# A nanobody interface on a Caulobacter response regulator

The target is a two-component system response regulator from Caulobacter vibrioides, or possibly a single domain of it. The binding site spans parts of its helices and their neighbouring loops. The binder is a nanobody of 118 residues. All structures and binding effects described here are computed, and none is an experimental finding.

Target sequence: MPPAVIAVIDDDALVRAAIASLIRSYDYQTIVFASAAEFLATPPEAVSCIVSDLQMPELTGLDLARALHAADGPPLILMTAHSTPSARQDAADAGVRAVLEKPLDPEVLVAVIRDAITDRA

Starting nanobody: EVQLQESGGGLVQAGGSLRLSCAASGSISGIQLMGWYRQAPGKQREVVAVINSDRIPIYVDSVKGRFTISRDNAKNTVYLQMNSLKPEDTAVYYCNVRYLNGRLRGEWGKGTLVTVSS

This is the structural model for those sequences.
């Protein structure tokens, strides 16, 4: 059985690499993107969960969540340096599974990913 | 399988308009996201606009206010109205559909060339 593939989207190359490495250490596969636009242009076929930064140039993580809201797309988890009540509400309205504040707790991130994958229809 | 038929590309002068169409046929059940992407020579393919099954559109900043994406769910067809065209809009435009049930799968059209002359 191939391991689940987690998409990691963050415009900061160092953060993106660190998050991807962390996720791989829990026996997931990762595929990385520098932007939501890049992800949408070349989405991988078998992505089980998306972990995306909220604030990115051009298309935000929230824009991505809205595009996927009514679809049977993979669950989406947002990361942010600063959450606000309005950002959390917008994320919930768009169907985002979780909003995590940076710096991320590795065990929390992995638990949220596992729950998102197992709760899919 | 899904088959995609694109049309509407061509040569147009700057400031002009074109309307692209992409009709999906075959096993079309479950199409959730339809969109237009473009690839200029020597550049990577980029998203232009996508529209979900509830007809909620998303545009990249470079086309906002100039391009309008729409879909006709009865015909499984997505359209891109392109106004105020600029030479930098020159590219092969590709239709993409994505469908099904928690894992994104997609099909690409063969592309239609749009050339905007100055």
């Amino acid at each position: 059985m191939p391991p689940a593939v987690i998409a990691v989207i963050d415009d900061d190359a160092l953060v993106r690499a660190a998050i991807a490495s962390l996720i791989r250490s829990y026996d997931y596969q990762t595929i990385v993107f520098a932007s939501a636009a890049e992800f949408l242009a070349t989405p991988p076929e078998a992505v089980s969960c998306i972990v995306s930064d909220l604030q990115m140039p051009e298309l935000t993580g929230l824009d991505l969540a809205r595009a996927l809201h009514a679809a049977d797309g993979p669950p989406l988890i947002l990361m942010t340096a600063h959450s606000t009540p309005s950002a959390r509400q917008d994320a919930a309205d768009a169907g985002v599974r979780a909003v995590l504040e940076k710096p991320l707790d590795p065990e929390v991130l992995v638990a949220v990913i596992r729950d998102a994958i197992t709760d899919r229809a | 399988e899904v088959q995609l038929q694109e049309s509407g590309g061509g040569l147009v002068q700057a400031g002009g308009s074109l309307r692209l169409s992409c009709a999906a046929s075959g096993s079309i059940s479950g199409i959730q996201l339809m969109g237009w992407y473009r690839q200029a020579p020597g550049k990577q393919r980029e998203v232009v606009a996508v529209i979900n099954s509830d007809r909620i559109p998303i545009y990249v900043d470079s086309v906002k206010g100039r391009f309008t994406i729409s879909r006709d769910n009865a015909k499984n067809t997505v359209y891109l109205q392109m106004n105020s065209l600029k030479p930098e809009d020159t590219a092969v435009y590709y239709c993409n559909v994505r469908y099904l049930n928690g894992r994104l799968r997609g099909e690409w059209g063969k592309g239609t060339l749009v050339t905007v002359s100055s």

Numbering is sequential along each chain and follows no antibody scheme. At the outset, the binder's framework residues Y37, V47 and W108 cover target A37, L40 and A41. CDR2 lies along target L59, D63 and R66, while CDR3 reaches target F39, P43, L68 and P74. Each mutant carries swaps in the binder and is compared with the parent, the best design so far.

## CDR2 and CDR3 at the target's helices and loops

The swap S53→M replaces a CDR2 serine that only grazes target A70. The mutant comes out behind in the prediction. It cannot be placed reliably on the target, so its contacts are unknown, but a long methionine may fit poorly at this loop edge.

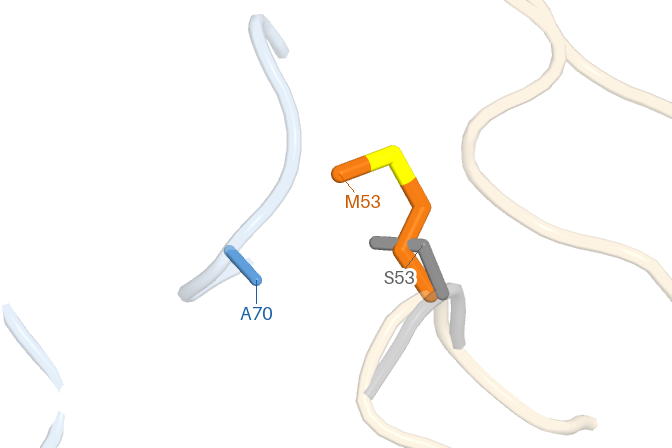
S53→M beside target A70, with the mutant laid onto the parent's pose; in the close-ups the old side chain is gray, the new one orange and the target's residues blue. These views use one predicted model apiece and draw its polar contacts as dashes; the description keeps to bonds found in a majority of the models.

In CDR3, R98→Y exchanges an arginine that rests against target P43. This mutant is a poorer predicted binder, with no dependable pose. A rigid aromatic ring may be harder to accommodate here than a flexible, positively charged chain.

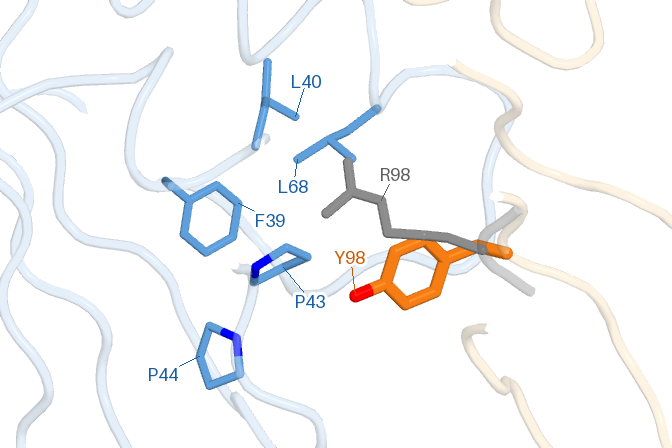
R98→Y laid onto the parent's pose, near target F39, L40, P43, P44 and L68.

I58→V and Y99→S are made together. Binder I58 lies against target L59 and D63, whereas Y99 has no lasting contact. The pair is predicted to stabilize the complex, and this mutant becomes the parent. The pose shifts: V58 meets target D63, R66 and A67, S99 brushes P44, and binder V47 picks up L59. Binder Q32 leaves target A71, and binder L104 leaves F39 and P74. Smaller side chains may let the nanobody settle differently against the helix, although neither swap can be credited alone.

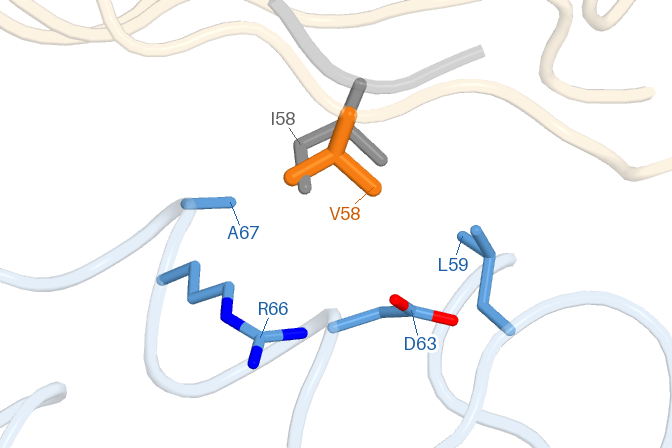
I58→V among target L59, D63, R66 and A67.

## CDR1 and the surface between target L40 and R66

L33→R alters a CDR1 leucine in light contact with target L40 and A67. The mutant falls far behind in the prediction, and its position on the target is uncertain. Both neighbours are nonpolar, so the likely cost is a large charged group with no partner to compensate for its burial.

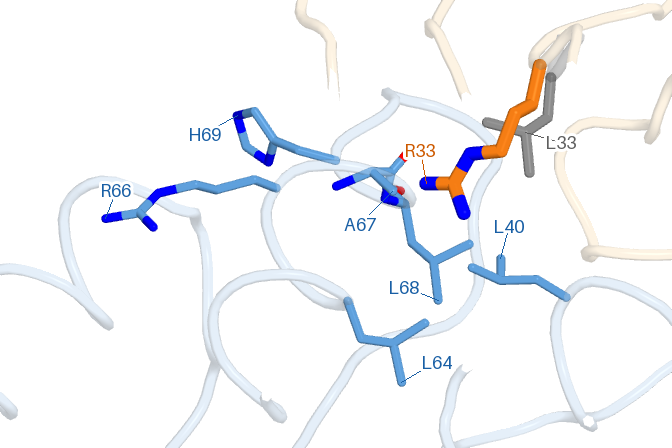
L33→R laid onto the parent's pose, among target L40, L64, R66, A67, L68 and H69.

N52→D is paired with R98→K. In the parent, N52 hydrogen-bonds to the backbone of target R66 and H69. Binder R98 bonds to the backbone of target F39, L40 and T42 and leans on L40 and P44. Together the swaps are predicted to destabilize the complex greatly, and no credible pose emerges. Aspartate lacks asparagine's side-chain hydrogen-bond donor, and lysine offers fewer donors than arginine, so either could contribute.

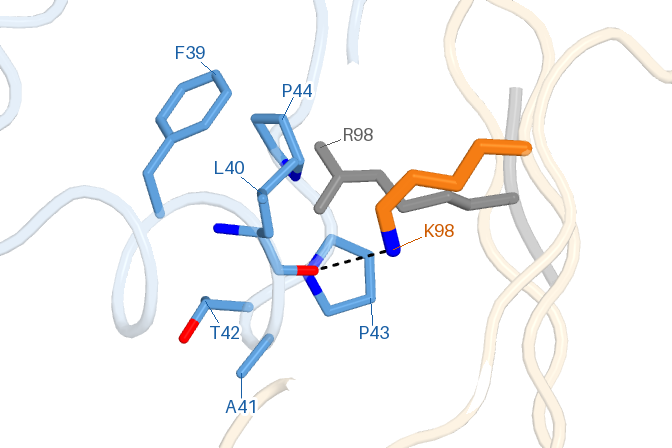
R98→K beside target F39, L40, A41, T42, P43 and P44.

V58→N and G106→F change a valine seated on target D63, R66 and A67 and a glycine that skims target P43 and P44. The result is a much poorer predicted binder whose contacts cannot be resolved. Asparagine may spoil a small nonpolar contact, or phenylalanine may crowd the prolines.

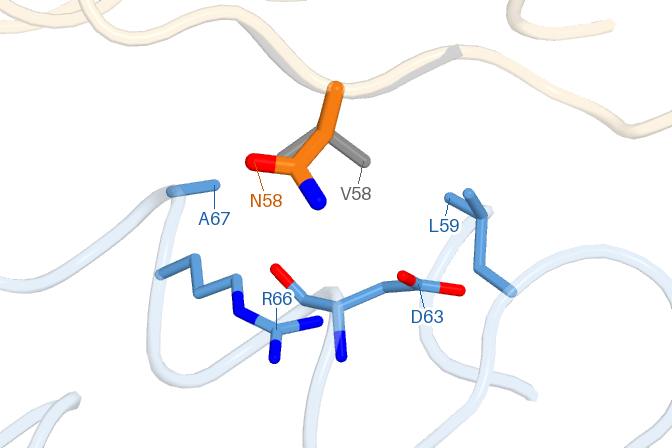
V58→N laid onto the parent's pose, with target L59, D63, R66 and A67.

Another mutant combines N52→K, at the residue bonded to the backbone of target R66 and H69, with S99→A, at a serine just reaching target P44. It comes out far behind in the prediction, without a settled pose. Lysine can donate hydrogen bonds, but it is probably too long to reproduce asparagine's geometry. The part played by alanine is unknown.

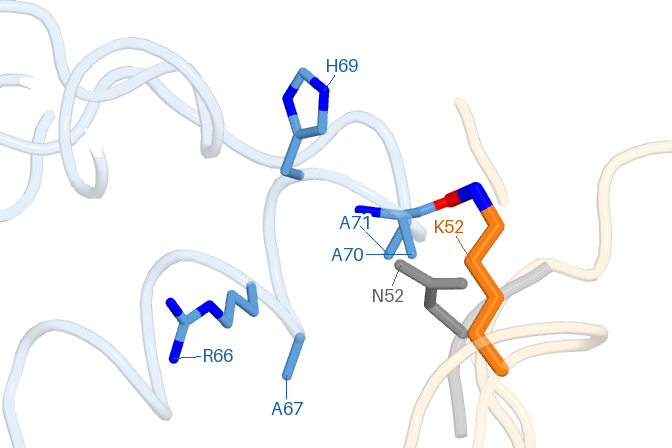
N52→K near target R66, A67, H69, A70 and A71.

V50→W and V58→W enlarge CDR2 valines that touch, respectively, target L40 and the patch of D63, R66 and A67. Predicted binding is far poorer, and no arrangement can be trusted. Since the valines already reach the target, there may be little room for tryptophan at one or both positions.

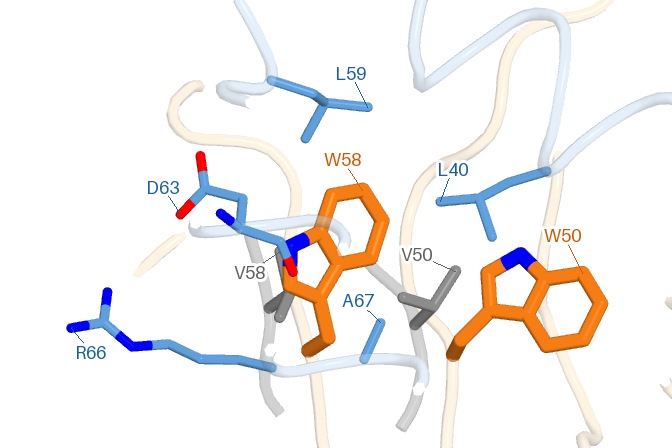
V50→W and V58→W against target L40, L59, D63, R66 and A67.

## CDR2, CDR3 and CDR1 around the loops at target P43 and D72

N52→H changes the partner of the target's R66 and H69 backbone, while N101→L changes a residue at the fringe of target D72. In the prediction this mutant trails the parent by a wide margin and finds no reliable placement. The histidine ring may misalign the backbone bonds, and leucine offers an aspartate no polar partner, but the effects cannot be separated.

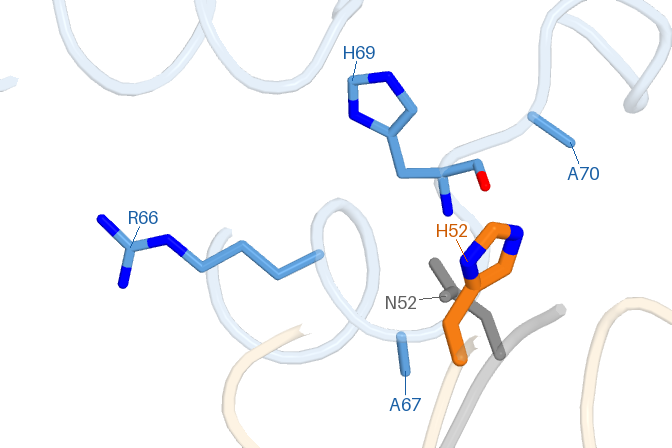
N52→H beside target R66, A67, H69 and A70.

I56→Y accompanies G106→E. The old residues make only glancing contacts, I56 with target R66 and G106 with target P43 and P44. This combination is predicted to destabilize the complex severely, leaving the pose undetermined. Both swaps add bulk, but such faint contacts do not explain so large a loss.

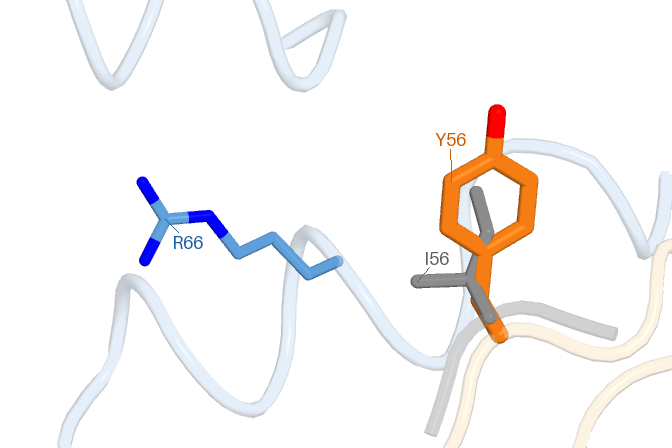
I56→Y next to target R66.

L33→N and N52→G replace the leucine near target L40 and A67 and the asparagine bonded to the backbone of target R66 and H69. A far poorer predicted binder results, with no trustworthy pose. The mutant gives up both a hydrophobic side chain and a hydrogen-bonding amide, and either loss could matter.

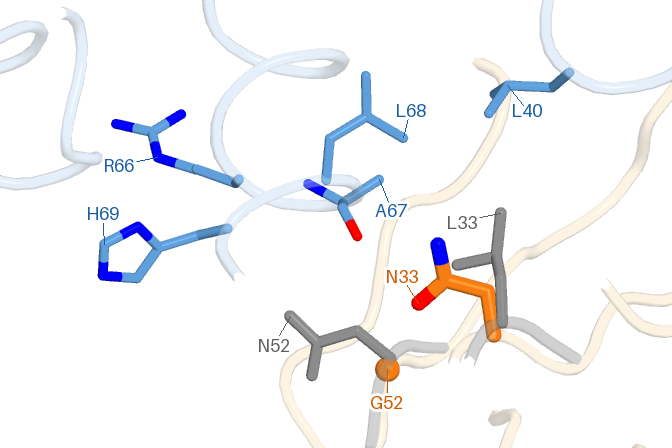
L33→N and N52→G laid onto the parent's pose, with target L40, R66, A67, L68 and H69.

I31→K is combined with G106→E. Binder I31 has no persistent contact, and G106 lightly touches target P43 and P44. The mutant comes out far ahead in the prediction and takes over as the parent. K31 lies against target D72, and E106 against both prolines. Binder N52 gains contact with target A70, S53 bonds to the A70 backbone, and D61 forms a backbone-to-backbone bond with target E58. Binder V47 loses target L59, and W108 loses A41.

Lysine plausibly suits the acidic D72, although no salt bridge is seen, and the carbon stem of glutamate can cover proline rings. The opposite outcome of G106→E alongside I56→Y shows that its companion swap matters, and its own contribution remains uncertain.

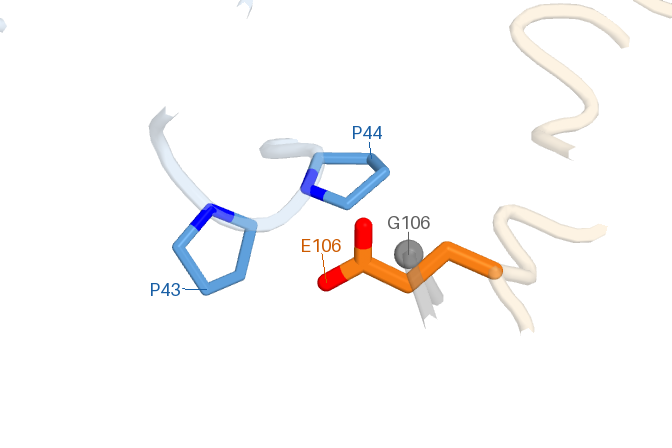
G106→E beside target P43 and P44.

R98→K is now made alone. In this parent, R98 bonds to the backbone of target L40 and T42 and contacts P44. The mutant is a better predicted binder and becomes the parent. K98 keeps the L40 bond and rests on P43. Binder R103 gains a salt bridge with target E45 and K31 reaches A70, while binder N101 loses a hydrogen bond to D72 and E106 leaves P44. The slimmer lysine may let CDR3 reseat itself while retaining a charged donor, which tyrosine did not offer. This also casts suspicion on N52→D in the earlier pair, though that parent was different.

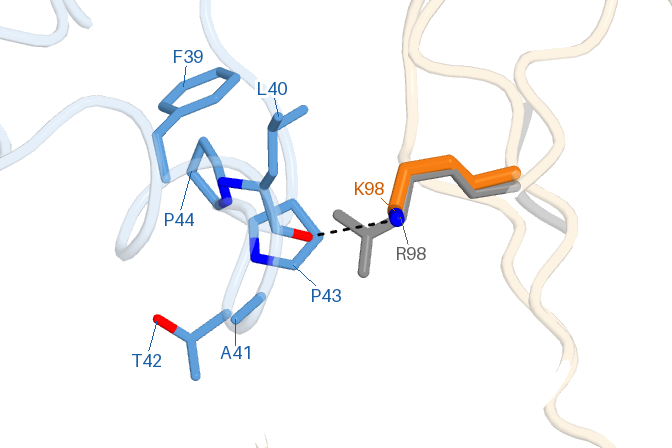
R98→K with target F39, L40, A41, T42, P43 and P44.

## CDR2 beside target A70 and the tip of CDR3

N52→F is joined by G102→H. Binder N52 now bonds to the backbone of target R66 and touches A70, while G102 sits at the margin of target E45, A46 and R120. The swaps leave the mutant far behind in the prediction, with an unresolved pose. Phenylalanine cannot supply the hydrogen bond, and replacing glycine may also constrain the CDR3 turn.

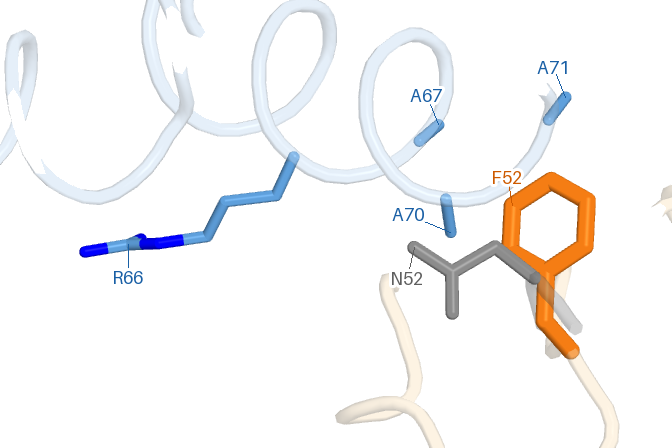
N52→F among target R66, A67, A70 and A71.

Y59→R and N101→D alter a tyrosine that grazes target E58 and L59 and an asparagine resting on target D72. The complex is predicted to be strongly destabilized. R59 remains peripheral, and D101 only brushes D72. Binder K31 also loses D72, and binder Y37 and V50 no longer press against target L40. Repulsion between the aspartates is a plausible cause, although the arginine may share responsibility.

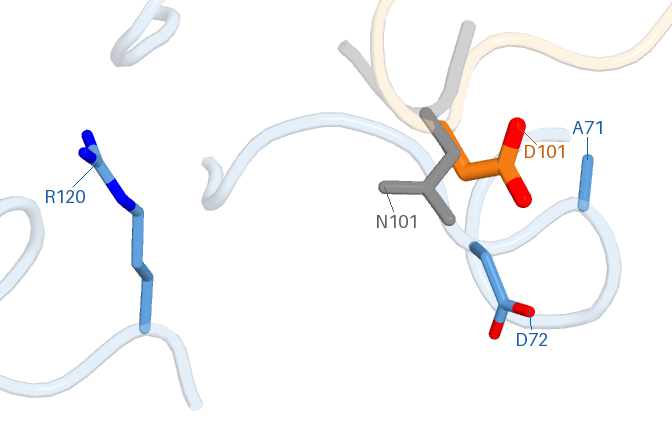
N101→D near target A71, D72 and R120.

N52→Y comes with D54→E. Both old residues touch target A70, and N52 also bonds to the R66 backbone. This mutant is a much poorer predicted binder. In a shifted pose, Y52 bonds to the backbone of target L40 and contacts L40, A67 and A71, while E54 has no steady partner. Binder V47 gains target A41 and T42, and I56 gains A67. However, binder Y37 loses its L40 backbone bond, K31 loses A70 and L33 loses A67. The new contacts apparently fail to repay those they displace.

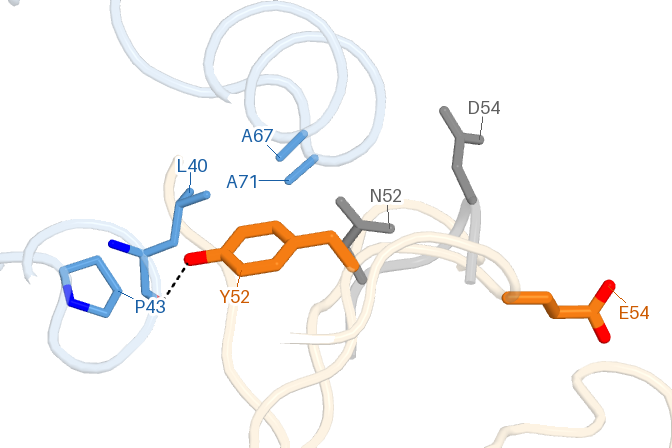
N52→Y and D54→E, with the parent laid onto the new pose, near target L40, P43, A67 and A71.

R103→F replaces the arginine that lies against target E45 and forms a salt bridge with it. The swap is predicted to destabilize the complex. F103 makes no sustained contact, suggesting that this position contributes through charge pairing, which an aromatic ring cannot provide.

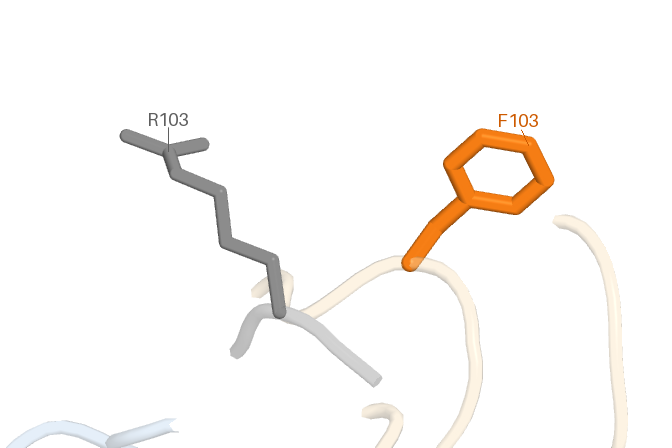
R103→F with the parent laid onto the new pose, where no target residue is close enough to be drawn.

N52→I, made alone, changes the residue that bonds to the target's R66 backbone and touches A70. Here the mutant comes out far behind in the prediction. The pose moves, with I52 against target A67, A70 and A71 and binder L100 reaching A71. Binder K31, L33 and Y37 lose their packing against target A70, A67 and L40, respectively. Nonpolar contact seems a poor substitute for a short amide that fixes CDR2 to the backbone, an inference consistent with every mutant at this position.

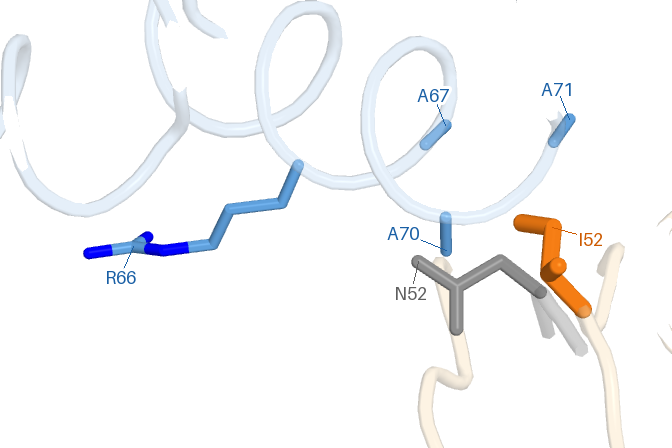
N52→I among target R66, A67, A70 and A71.

L100→F enlarges a leucine loosely surrounded by target F39, P43, L68, D72, G73, P74 and R120. The mutant is about level in the prediction, so the parent is retained. F100 fits against F39, L68, G73 and P74, and the backbone of binder K31 gains a bond to D72. Binder L104 loses target P44, however, and E106 loses P43. Fuller occupation of this hydrophobic hollow may be offset by looser contact at the prolines.

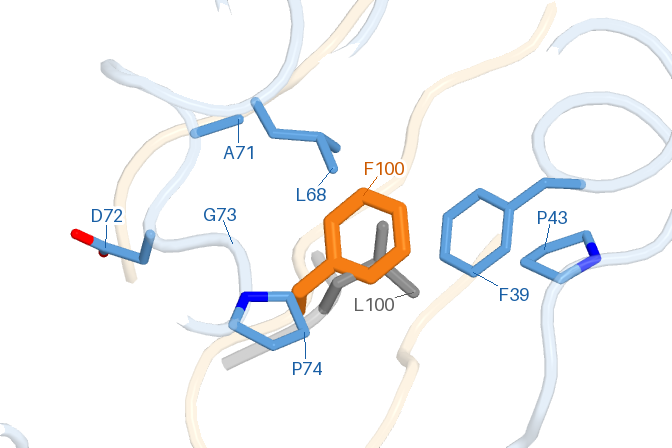
L100→F surrounded by target F39, P43, L68, A71, D72, G73 and P74.

## What the target favors

The best design carries I31→K, I58→V, R98→K, Y99→S and G106→E. It is a far better predicted binder than the starting nanobody, and its interface is modelled with confidence.

Final nanobody: EVQLQESGGGLVQAGGSLRLSCAASGSISGKQLMGWYRQAPGKQREVVAVINSDRIPVYVDSVKGRFTISRDNAKNTVYLQMNSLKPEDTAVYYCNVKSLNGRLREEWGKGTLVTVSS

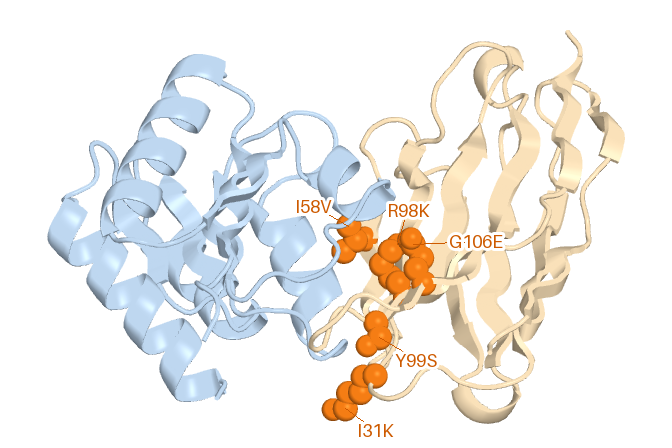
The whole final complex, with the target pale blue, the binder pale orange and side chains that differ from the start as orange spheres.

The predictions favor well-placed hydrogen bonds to the target's backbone. Binder Y37 and K98 engage target L40, N52 engages R66, S53 engages A70, and D61 and S62 hold E58 through backbone bonds. Asparagine at position 52 appears especially important, since every mutant lacking it falls far behind, although only isoleucine is tested alone.

Around target A37, L40, D63 and A67, the predictions favor modest nonpolar side chains: binder L33, V47, V50 and V58. At the target's loops they favor long, flexible, charged ones. K31 lies by target D72, R103 pairs with E45, and K98 and E106 rest on P43, with L104 running along P43 to E45. The individual benefits of K31, V58, S99 and E106 remain unproven because each arrives in a pair. Position 100 accepts leucine or phenylalanine about equally.

The clearest things to avoid are arginine at binder position 33, methionine at 53, tyrosine at 98, and loss of either the amide at 52 or the positive charge at 103. Paired swaps also caution against tryptophan at 50 and 58 and an acidic residue facing target D72. Across these predictions, added contacts bring little benefit when they displace the existing hold on target L40, R66 and the proline loop.